Scientist: The target is a bacterial ribonuclease H, with this sequence: MRKQVEIFTDGSCLGNPGPGGYGAILRYQQHEKSFSGGYRLTTNNRMELMAAIVSLEALKEPCDIVISTDSQYVRQGITQWIHNWKKRGWKTADKKPVKNVDLWQRLDSALSHHQIRWEWVKGHAGHPENERCDELARAAAGNPTQDDVGYKPE

The starting binder is this nanobody: EVQLVESGGGLVQPGGSLRLSCTTSTSVLNFVYVGWYRQAPGKQRELVASISRRGRTAYADSMKGRFTISRDNARNTVFLEMNNLTTEDTAVYYCNAAMIGGGGYVDSYWGQGTQVTVSS

Backbone model:
């Protein structure tokens, strides 16, 4: 029987592009583990992706997972774009590289061992886990200690 | 060393009130958030309420309207006011705090807990 895991995520970015951070909470029964990271130059969309990636990569076995995010970018990628991206070798219809392809490929790999249900939420109000993820992301963005080496500004 | 010390627990009759305190050994504003968890016998530990560095509060749905979290920055203390208590509120209450650690990791700190018993 697979473990039932909840993941809560949020990303934040000042200026966008600019300093950014992610926050995530992984919950299994009474156990919680939190993740946060801050990046000196990145984007909000990259931080939304990182929150999911880091929390999924922390799992050591296949799980049944509910992931909560308020990111429309993640929603559109998961529900609308990723199938065609994979079919086209991670290229757009114009044969250009998919934006944030490094993180999309990493996310796709991190998802592949699990049964995933996405919860597409609107905002953070009334949910202490989402509020904590937001606060973690904002705090990390305000004092970034890492470089987002995969971010390529245009 | 970061330390969290809870106090204010005890025995109370149904319908009664208690105020729990969590005093931090460092500035309470060093934490991204401080929160209260509880664990009843035979049950999983659950979040009750949290307050962020910026002062935003959040509550588990079952505690809304009965419990209030607040903070006294000068005394480095976070409070949980619990009103209209029932026997279902009997639990050990734990203070928890989170801080962004070196390298962007989250450091989590826990107190030893304070017992709340609601019994007639």
């Amino acid at each position: 029987m697979r473990k039932q895991v909840e993941i809560f995520t949020d990303g934040s970015c000042l200026g966008n592009p600019g300093p950014g951070g992610y926050g995530a909470i992984l919950r299994y029964q009474q156990h919680e583990k939190s993740f946060s990271g801050g990046y000196r130059l990145t984007t909000n969309n990259r931080m939304e992706l990182m929150a999911a990636i880091v929390s999924l990569e922390a799992l050591k076995e296949p799980c049944d997972i509910v992931i909560s995010t308020d990111s429309q970018y993640v929603r559109q990628g998961i529900t609308q774009w990723i199938h065609n991206w994979k079919k086209r070798g991670w290229k757009t219809a114009d044969k250009k590289p998919v934006k944030n392809v490094d993180l999309w490929q990493r996310l796709d790999s991190a998802l592949s061992h699990h049964q995933i249900r996405w919860e597409w939420v609107k905002g953070h109000a009334g949910h202490p886990e989402n509020e904590r993820c937001d606060e973690l992301a904002r705090a990390a963005a305000g004092n970034p200690t890492q470089d987002d080496v995969g971010y390529k500004p245009e | 060393e970061v330390q969290l010390v809870e106090s204010g627990g005890g025995l109370v009759q149904p319908g009664g009130s208690l105020r729990l305190s969590c005093t931090t050994s460092t500035s309470v504003l060093n934490f991204v958030y401080v929160g209260w968890y509880r664990q009843a016998p035979g049950k999983q530990r659950e979040l009750v309420a949290s307050i962020s560095r910026r002062g935003r509060t959040a509550y588990a749905d079952s505690m809304k309207g009965r419990f209030t979290i607040s903070r006294d920055n000068a005394r480095n203390t976070v409070f949980l006011e619990m009103n209209n208590l029932t026997t279902e509120d009997t639990a050990v209450y734990y203070c928890n705090a989170a801080m962004i650690g070196g390298g962007g990791y989250v450091d989590s700190y826990w107190g030893q807990g304070t017992q709340v018993t609601v019994s007639s």

Numbering runs sequentially along each chain, without an antibody scheme. How does the nanobody sit?

Colleague: The structures and every effect on binding come from computational prediction, not measurement. The nanobody lies across a target helix and the neighboring strands. In CDR1, its Val32 and Tyr33 cover the helix around Leu136. In CDR2, Arg54 and Arg56 form salt bridges with the helix's acidic residues. CDR3 reaches the strand at target residues 34 to 36, while framework Tyr37 hydrogen-bonds to the target's Glu32 and Arg132.

Scientist: What happens with Ser52Asn and Arg54Ile in the binder's CDR2?

Colleague: Predicted binding is sharply reduced. Ser52 rests against the target's Glu135, and Arg54 makes a salt bridge with that same glutamate. Isoleucine cannot pair charges, and asparagine needs more room than serine. The design has no reliable pose, so new contacts are unknown, and either swap could be responsible.

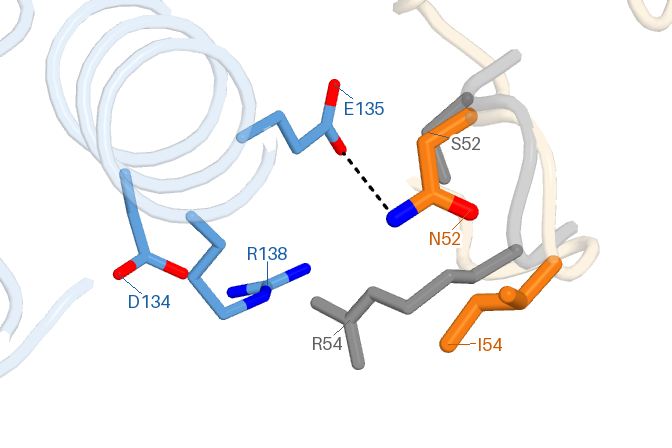
Ser52Asn and Arg54Ile near target Asp134, Glu135 and Arg138, with old side chains gray, new ones orange and target residues blue. Only one of the repeated predictions is pictured each time, with dashes for its possible hydrogen bonds; a bond that most other predictions lack is treated as absent in the text.

Scientist: And Tyr105Gly, in CDR3?

Colleague: Predicted affinity decreases. Tyr105 only grazes the target's Ser36, so lost contact explains little. Glycine may loosen the loop, but the pose is too uncertain to tell.

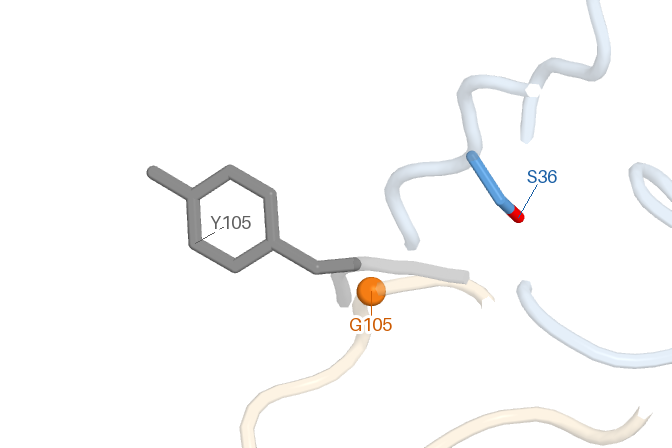
Tyr105Gly beside target Ser36.

Scientist: What does Ser52Asn do alone?

Colleague: It gives a much poorer predicted binder, with no dependable placement. Serine's snug position against the target's Glu135 probably cannot take a larger amide. This swap suffices for a large loss, leaving the effect of Arg54Ile unknown.

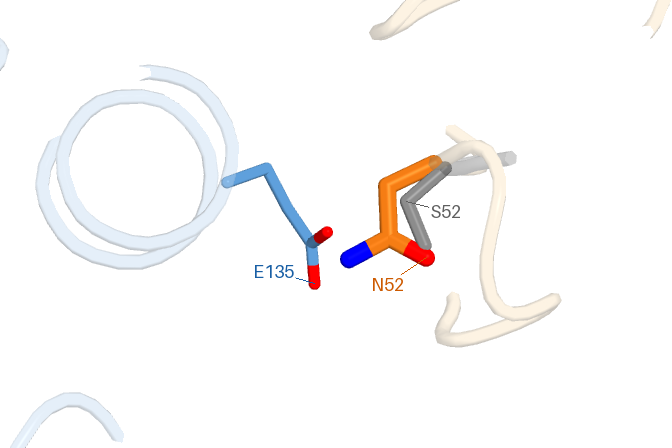
Ser52Asn, laid onto the earlier design's pose, beside target Glu135.

Scientist: How does Val32Arg in CDR1 fare?

Colleague: Predicted affinity decreases steeply. The binder's Val32 nestles against Glu135, Leu136 and Ala139 on the helix. Arginine might in principle pair with the glutamate, but no convincing pose emerges. It is probably too large for this partly nonpolar spot.

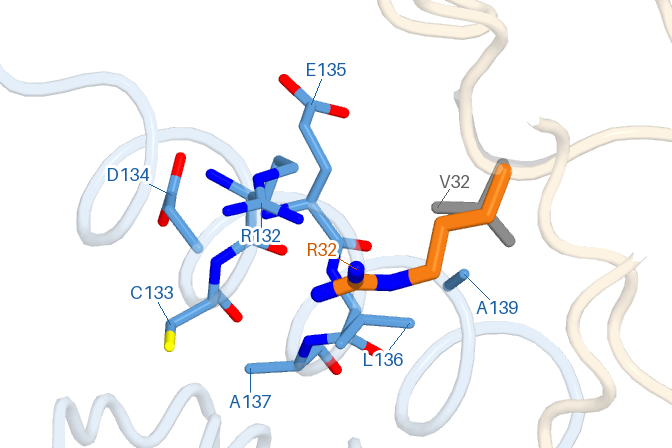
Val32Arg, laid onto the earlier design's pose, among target residues including Glu135, Leu136 and Ala139.

Scientist: And Val32Ile?

Colleague: Predicted binding is greatly reduced, and the pose is again uncertain. Isoleucine keeps valine's branched, nonpolar character and adds just one carbon. Both replacements are larger than valine, which suggests a tight size limit against the helix.

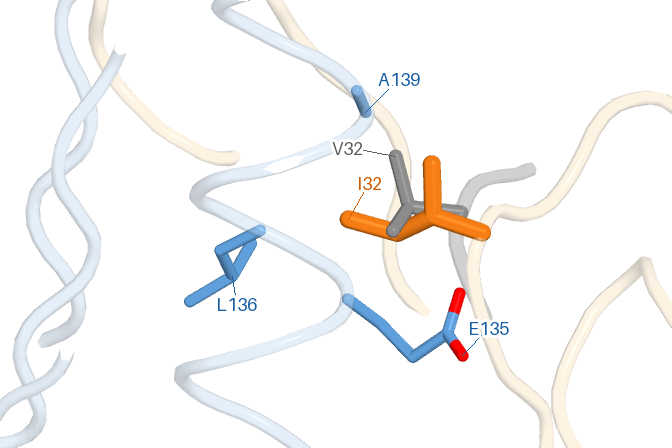
Val32Ile beside target Glu135, Leu136 and Ala139.

Scientist: What about Ile100Thr in CDR3?

Colleague: That design is a poorer predicted binder. Ile100 leans on the target's Ala139. Threonine keeps the branching but brings a hydroxyl to a nonpolar contact, which may suit it badly. No trustworthy pose is available to check that.

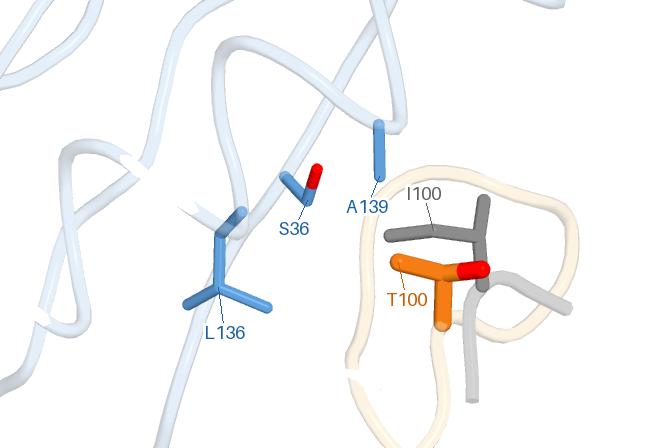
Ile100Thr near target Ser36, Leu136 and Ala139.

Scientist: What does Tyr33Asp do in CDR1?

Colleague: Predicted binding is heavily reduced. The Tyr33 ring lies against the target's Arg132 and Leu136. Aspartate could attract the arginine, yet the design finds no settled position. A negative charge beside leucine, near the target's own acidic residues, is plausibly costly.

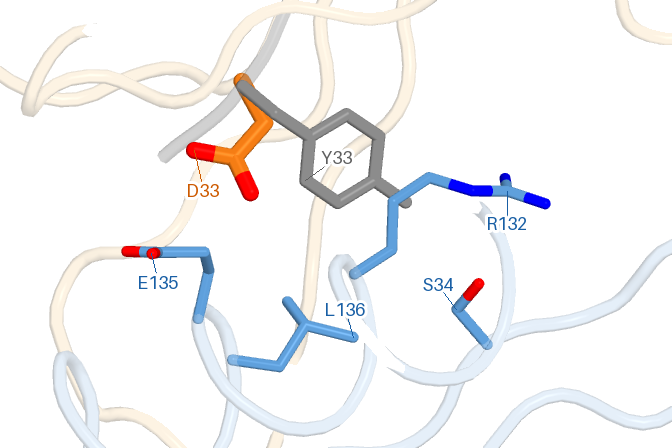
Tyr33Asp, laid onto the earlier design's pose, near target Arg132, Glu135 and Leu136.

Scientist: Suppose Arg56Leu in CDR2 comes with Tyr105Leu in CDR3?

Colleague: Predicted binding is essentially unchanged. Arg56's salt bridges to the target's Asp134 and Glu135 give way to a faint leucine contact with Glu135, and a positive charge near the target's Arg138 goes too. Leu105 brushes Lys33, Ser34 and Ser36, where tyrosine brushes only Ser36, and the binder's Tyr33 gains a hydrogen bond to Arg132. Gains and losses may cancel, but those salt bridges appear dispensable here. The starting design remains the running best.

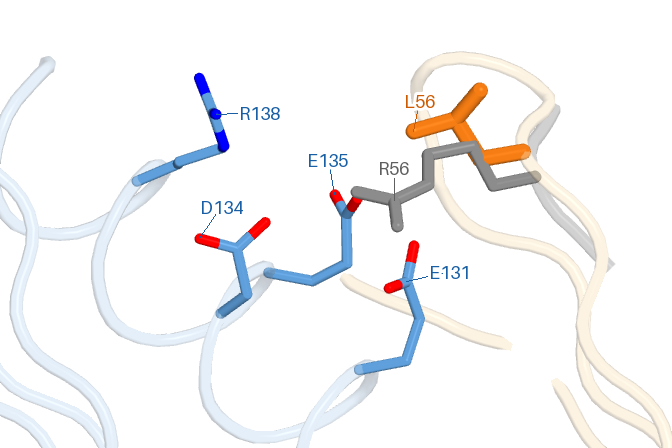
Arg56Leu near target Glu131, Asp134, Glu135 and Arg138.

Scientist: How about Ile100Phe with Gly103Thr, both in CDR3?

Colleague: Predicted affinity decreases, and the pose is unreliable. A bulky ring replaces the isoleucine against the target's Ala139. Gly103 has no consistent target contact, but threonine would restrict how the loop bends. Crowding and stiffening are both plausible, and this design cannot separate them.

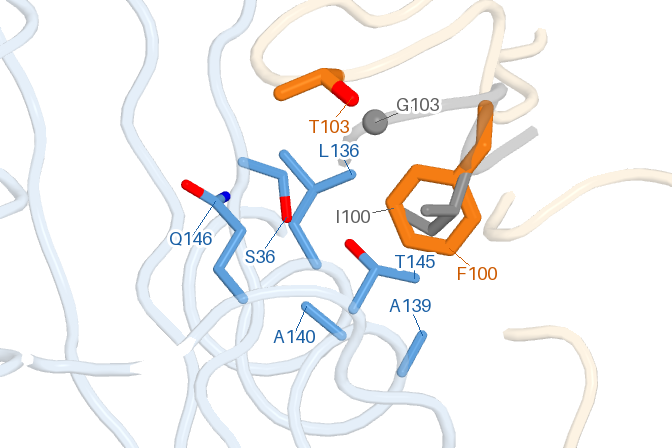
Ile100Phe and Gly103Thr near target residues including Ser36, Ala139 and Thr145.

Scientist: And Arg56Tyr with Gly104Arg?

Colleague: The result is a far poorer predicted binder, with no credible pose. Tyrosine cannot make Arg56's salt bridges, while a long, charged side chain appears where Gly104 skims the target's Ser36. Since the design with Leu56 manages without those bridges, crowding at position 104 is a reasonable suspect, though unproven.

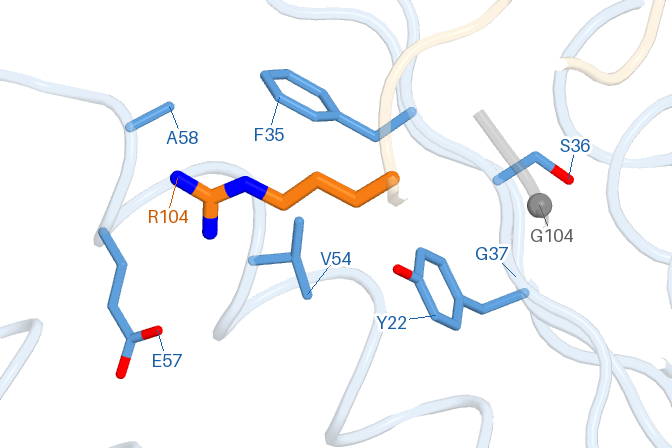
Gly104Arg, laid onto the earlier design's pose, near target Tyr22, Phe35 and Ser36.

Scientist: What comes of Ile100Gly?

Colleague: Predicted binding is improved, and this becomes the running best. The contact with the target's Ala139 disappears, Gly100 lightly touches Ser36, and the binder's Tyr105 now settles against Lys33. Glycine may let CDR3 bend toward the strand in a way that isoleucine, threonine and phenylalanine cannot. Backbone freedom seems to count for more here than nonpolar contact.

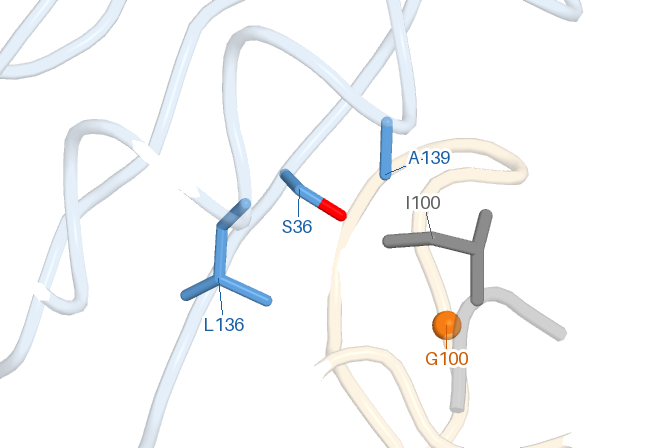
Ile100Gly near target Ser36, Leu136 and Ala139.

Scientist: With Gly100 carried forward, what does Gly101Val do?

Colleague: Predicted affinity decreases markedly. In the running best, the backbone of Gly101 hydrogen-bonds to the target's Ser36. Branched valine probably obstructs that close approach or disfavors the loop's shape, although its own placement is uncertain.

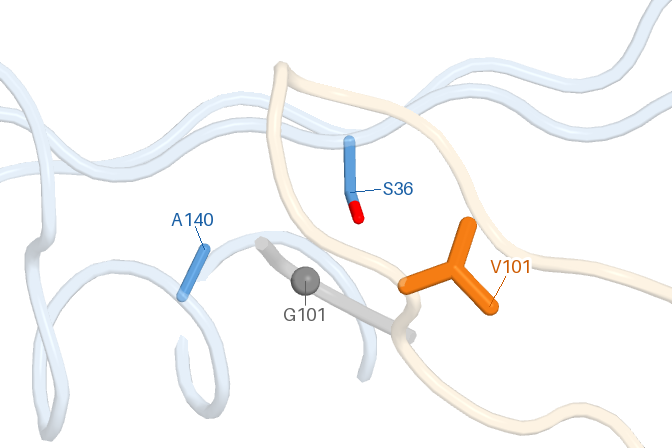
Gly101Val, laid onto the earlier design's pose, near target Ser36 and Ala140.

Scientist: And Ala58Ser, in CDR2?

Colleague: This is a better predicted binder and the new running best. Alanine simply rests against the target's Glu131, whereas serine hydrogen-bonds to it. A hydroxyl offers the acidic side chain a partner with little added bulk, which likely explains the gain.

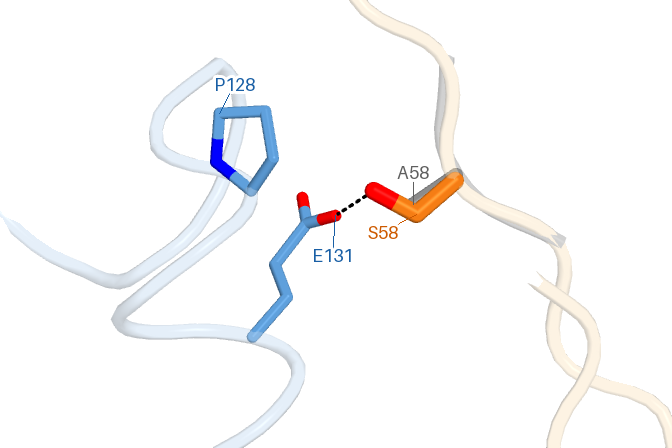
Ala58Ser beside target Pro128 and Glu131.

Scientist: Keeping Gly100 and Ser58, what about Gly104Ala?

Colleague: Predicted binding is strongly reduced. Gly104's backbone makes hydrogen bonds to the target's Tyr22 and to the backbone of Ser36. Alanine retains the Ser36 bond but loses the one to Tyr22. In this loop arrangement, even a methyl group seems to disturb the fit.

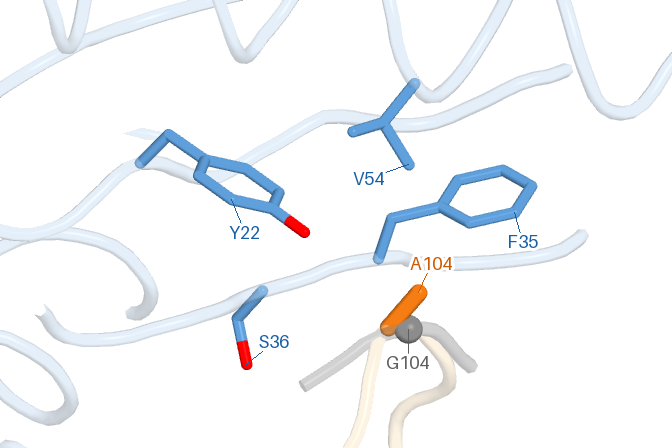
Gly104Ala near target Tyr22, Phe35 and Ser36.

Scientist: How do Gly102Ser and Tyr105Gly fare together?

Colleague: They make a much poorer predicted binder, without a dependable pose. In the running best, Gly102's backbone hydrogen-bonds to the target's Thr145 and Gln146, and Tyr105 lies against Lys33 and Phe35. Serine may alter the turn, while glycine removes the ring, so both contacts are at risk.

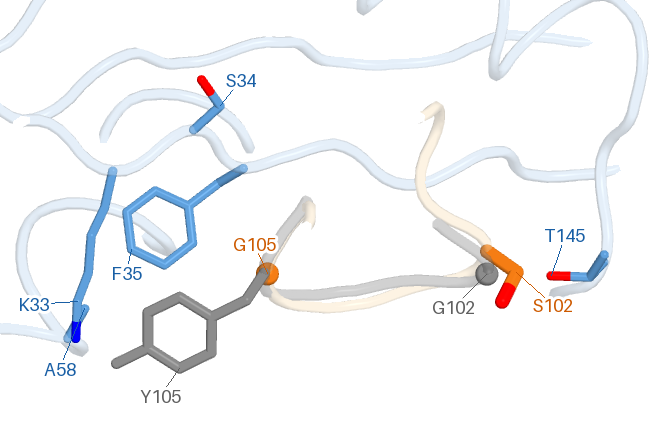
Gly102Ser and Tyr105Gly near target Lys33, Phe35 and Thr145.

Scientist: And Tyr105Gly alone, on this running best?

Colleague: Predicted affinity decreases substantially. The ring's contacts with the target's Lys33 and Phe35 are replaced by glancing contacts with Ser34 and Phe35. With Gly104 beside it, glycine probably leaves the loop too loose and poorly supported. A large loss therefore does not require Gly102Ser.

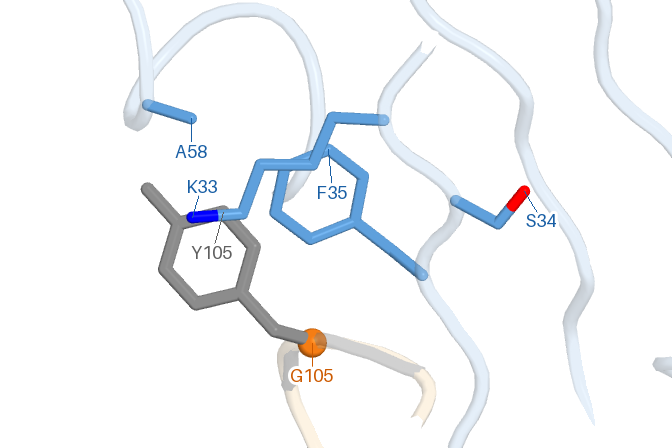
Tyr105Gly near target Lys33, Ser34 and Phe35.

Scientist: What if Gly104Ala and Tyr105Gly come together?

Colleague: Predicted binding is greatly improved, making this the running best, although each swap alone is strongly unfavorable. Position 104 gives up its bonds to Tyr22 and Ser36, position 105 loses its ring, and both now only skim the strand around Lys33 and Phe35.

Contacts shift elsewhere too. The binder's Tyr33 gains contact with the target's Ile25, and Tyr37 trades its hydrogen bond to Arg132 for one to Arg27, which it also rests against. The binder's Gln44 leaves Gln29, and Gly102 releases Thr145. Perhaps removing the ring lets the loop shift while alanine limits its floppiness. The gain belongs to the pair.

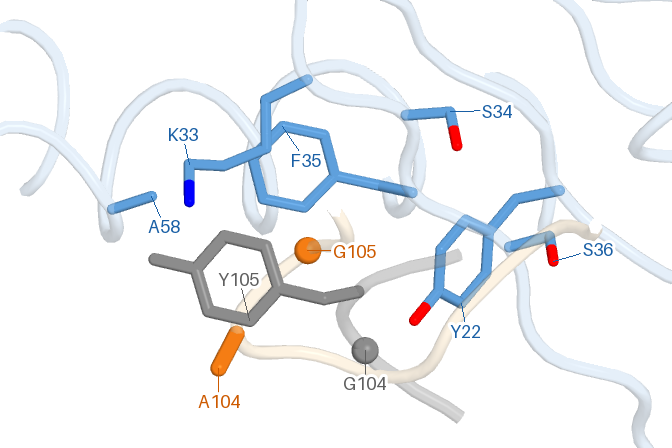
Gly104Ala and Tyr105Gly near target Tyr22, Lys33, Phe35 and Ser36.

Scientist: On that background, what does Tyr33Thr do?

Colleague: Predicted binding is about the same, so the running best keeps tyrosine. Threonine gives up the target's Ile25 and Leu136 but still touches Arg132 and hydrogen-bonds to it. The backbones of the binder's Gly100 and Gly102 gain bonds to Ser34 and Ser36, respectively. Against that, Tyr37 no longer rests on Glu32, Ser50 loses its bond to Arg132, and Arg56 loses its bridge to Glu135. The ring is evidently replaceable here, so the earlier trouble with aspartate may reflect its charge, though the backgrounds differ.

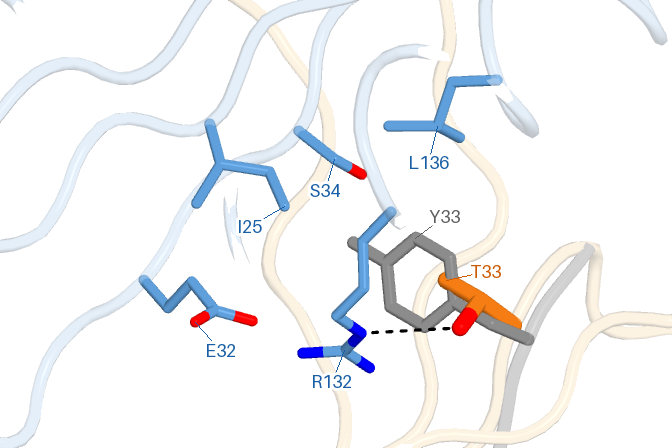
Tyr33Thr near target Ile25, Arg132 and Leu136.

Scientist: Which design comes out best overall?

Colleague: The one carrying Ile100Gly, Ala58Ser, Gly104Ala and Tyr105Gly. It is a far better predicted binder than the start, with a confidently modelled interface.

Its sequence is: EVQLVESGGGLVQPGGSLRLSCTTSTSVLNFVYVGWYRQAPGKQRELVASISRRGRTSYADSMKGRFTISRDNARNTVFLEMNNLTTEDTAVYYCNAAMGGGGAGVDSYWGQGTQVTVSS

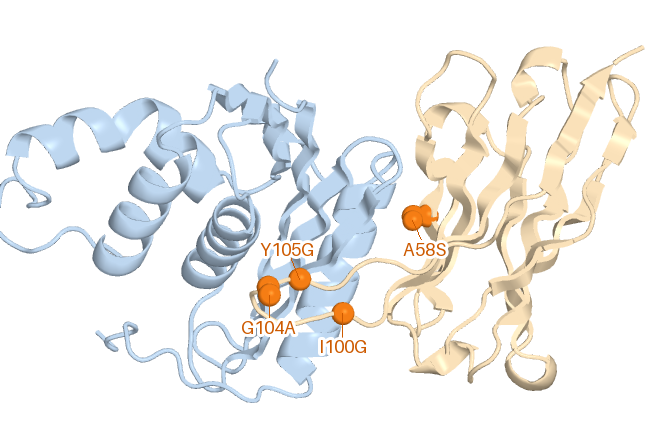
The whole final complex, with the target pale blue, the binder pale orange and side chains that differ from the start as orange spheres.

Scientist: So what does this target want from a binder?

Colleague: On the helix, the predictions favor compact side chains: valine at binder position 32 against Glu135 and Leu136, and serine at 52, hydrogen-bonded to Glu135. They also favor serine at 58 beside Glu131, though its hydrogen bond is not evident in the final model. Position 33 accepts uncharged tyrosine or threonine against Arg132. Arg54 and Arg56 complement the helix's acidic residues, but Arg56 appears replaceable in at least one combination.

Along the strands, they favor a CDR3 that approaches closely with its backbone, with glycines at 100 and 101, and Ala104 paired with Gly105. In the final model, the binder's Gly101, Val106 and Ser108 form backbone hydrogen bonds with the target's Ser36, Ser34 and Glu32, respectively. Binder Asp107 pairs with Lys33, Tyr37 bonds to Arg27 and Glu32, and Asn96 to Glu32 and Arg132, though no swap tests those positions.

The predictions argue against larger side chains at binder positions 32, 52 and 101, aspartate at 33, and making either Gly104Ala or Tyr105Gly without the other.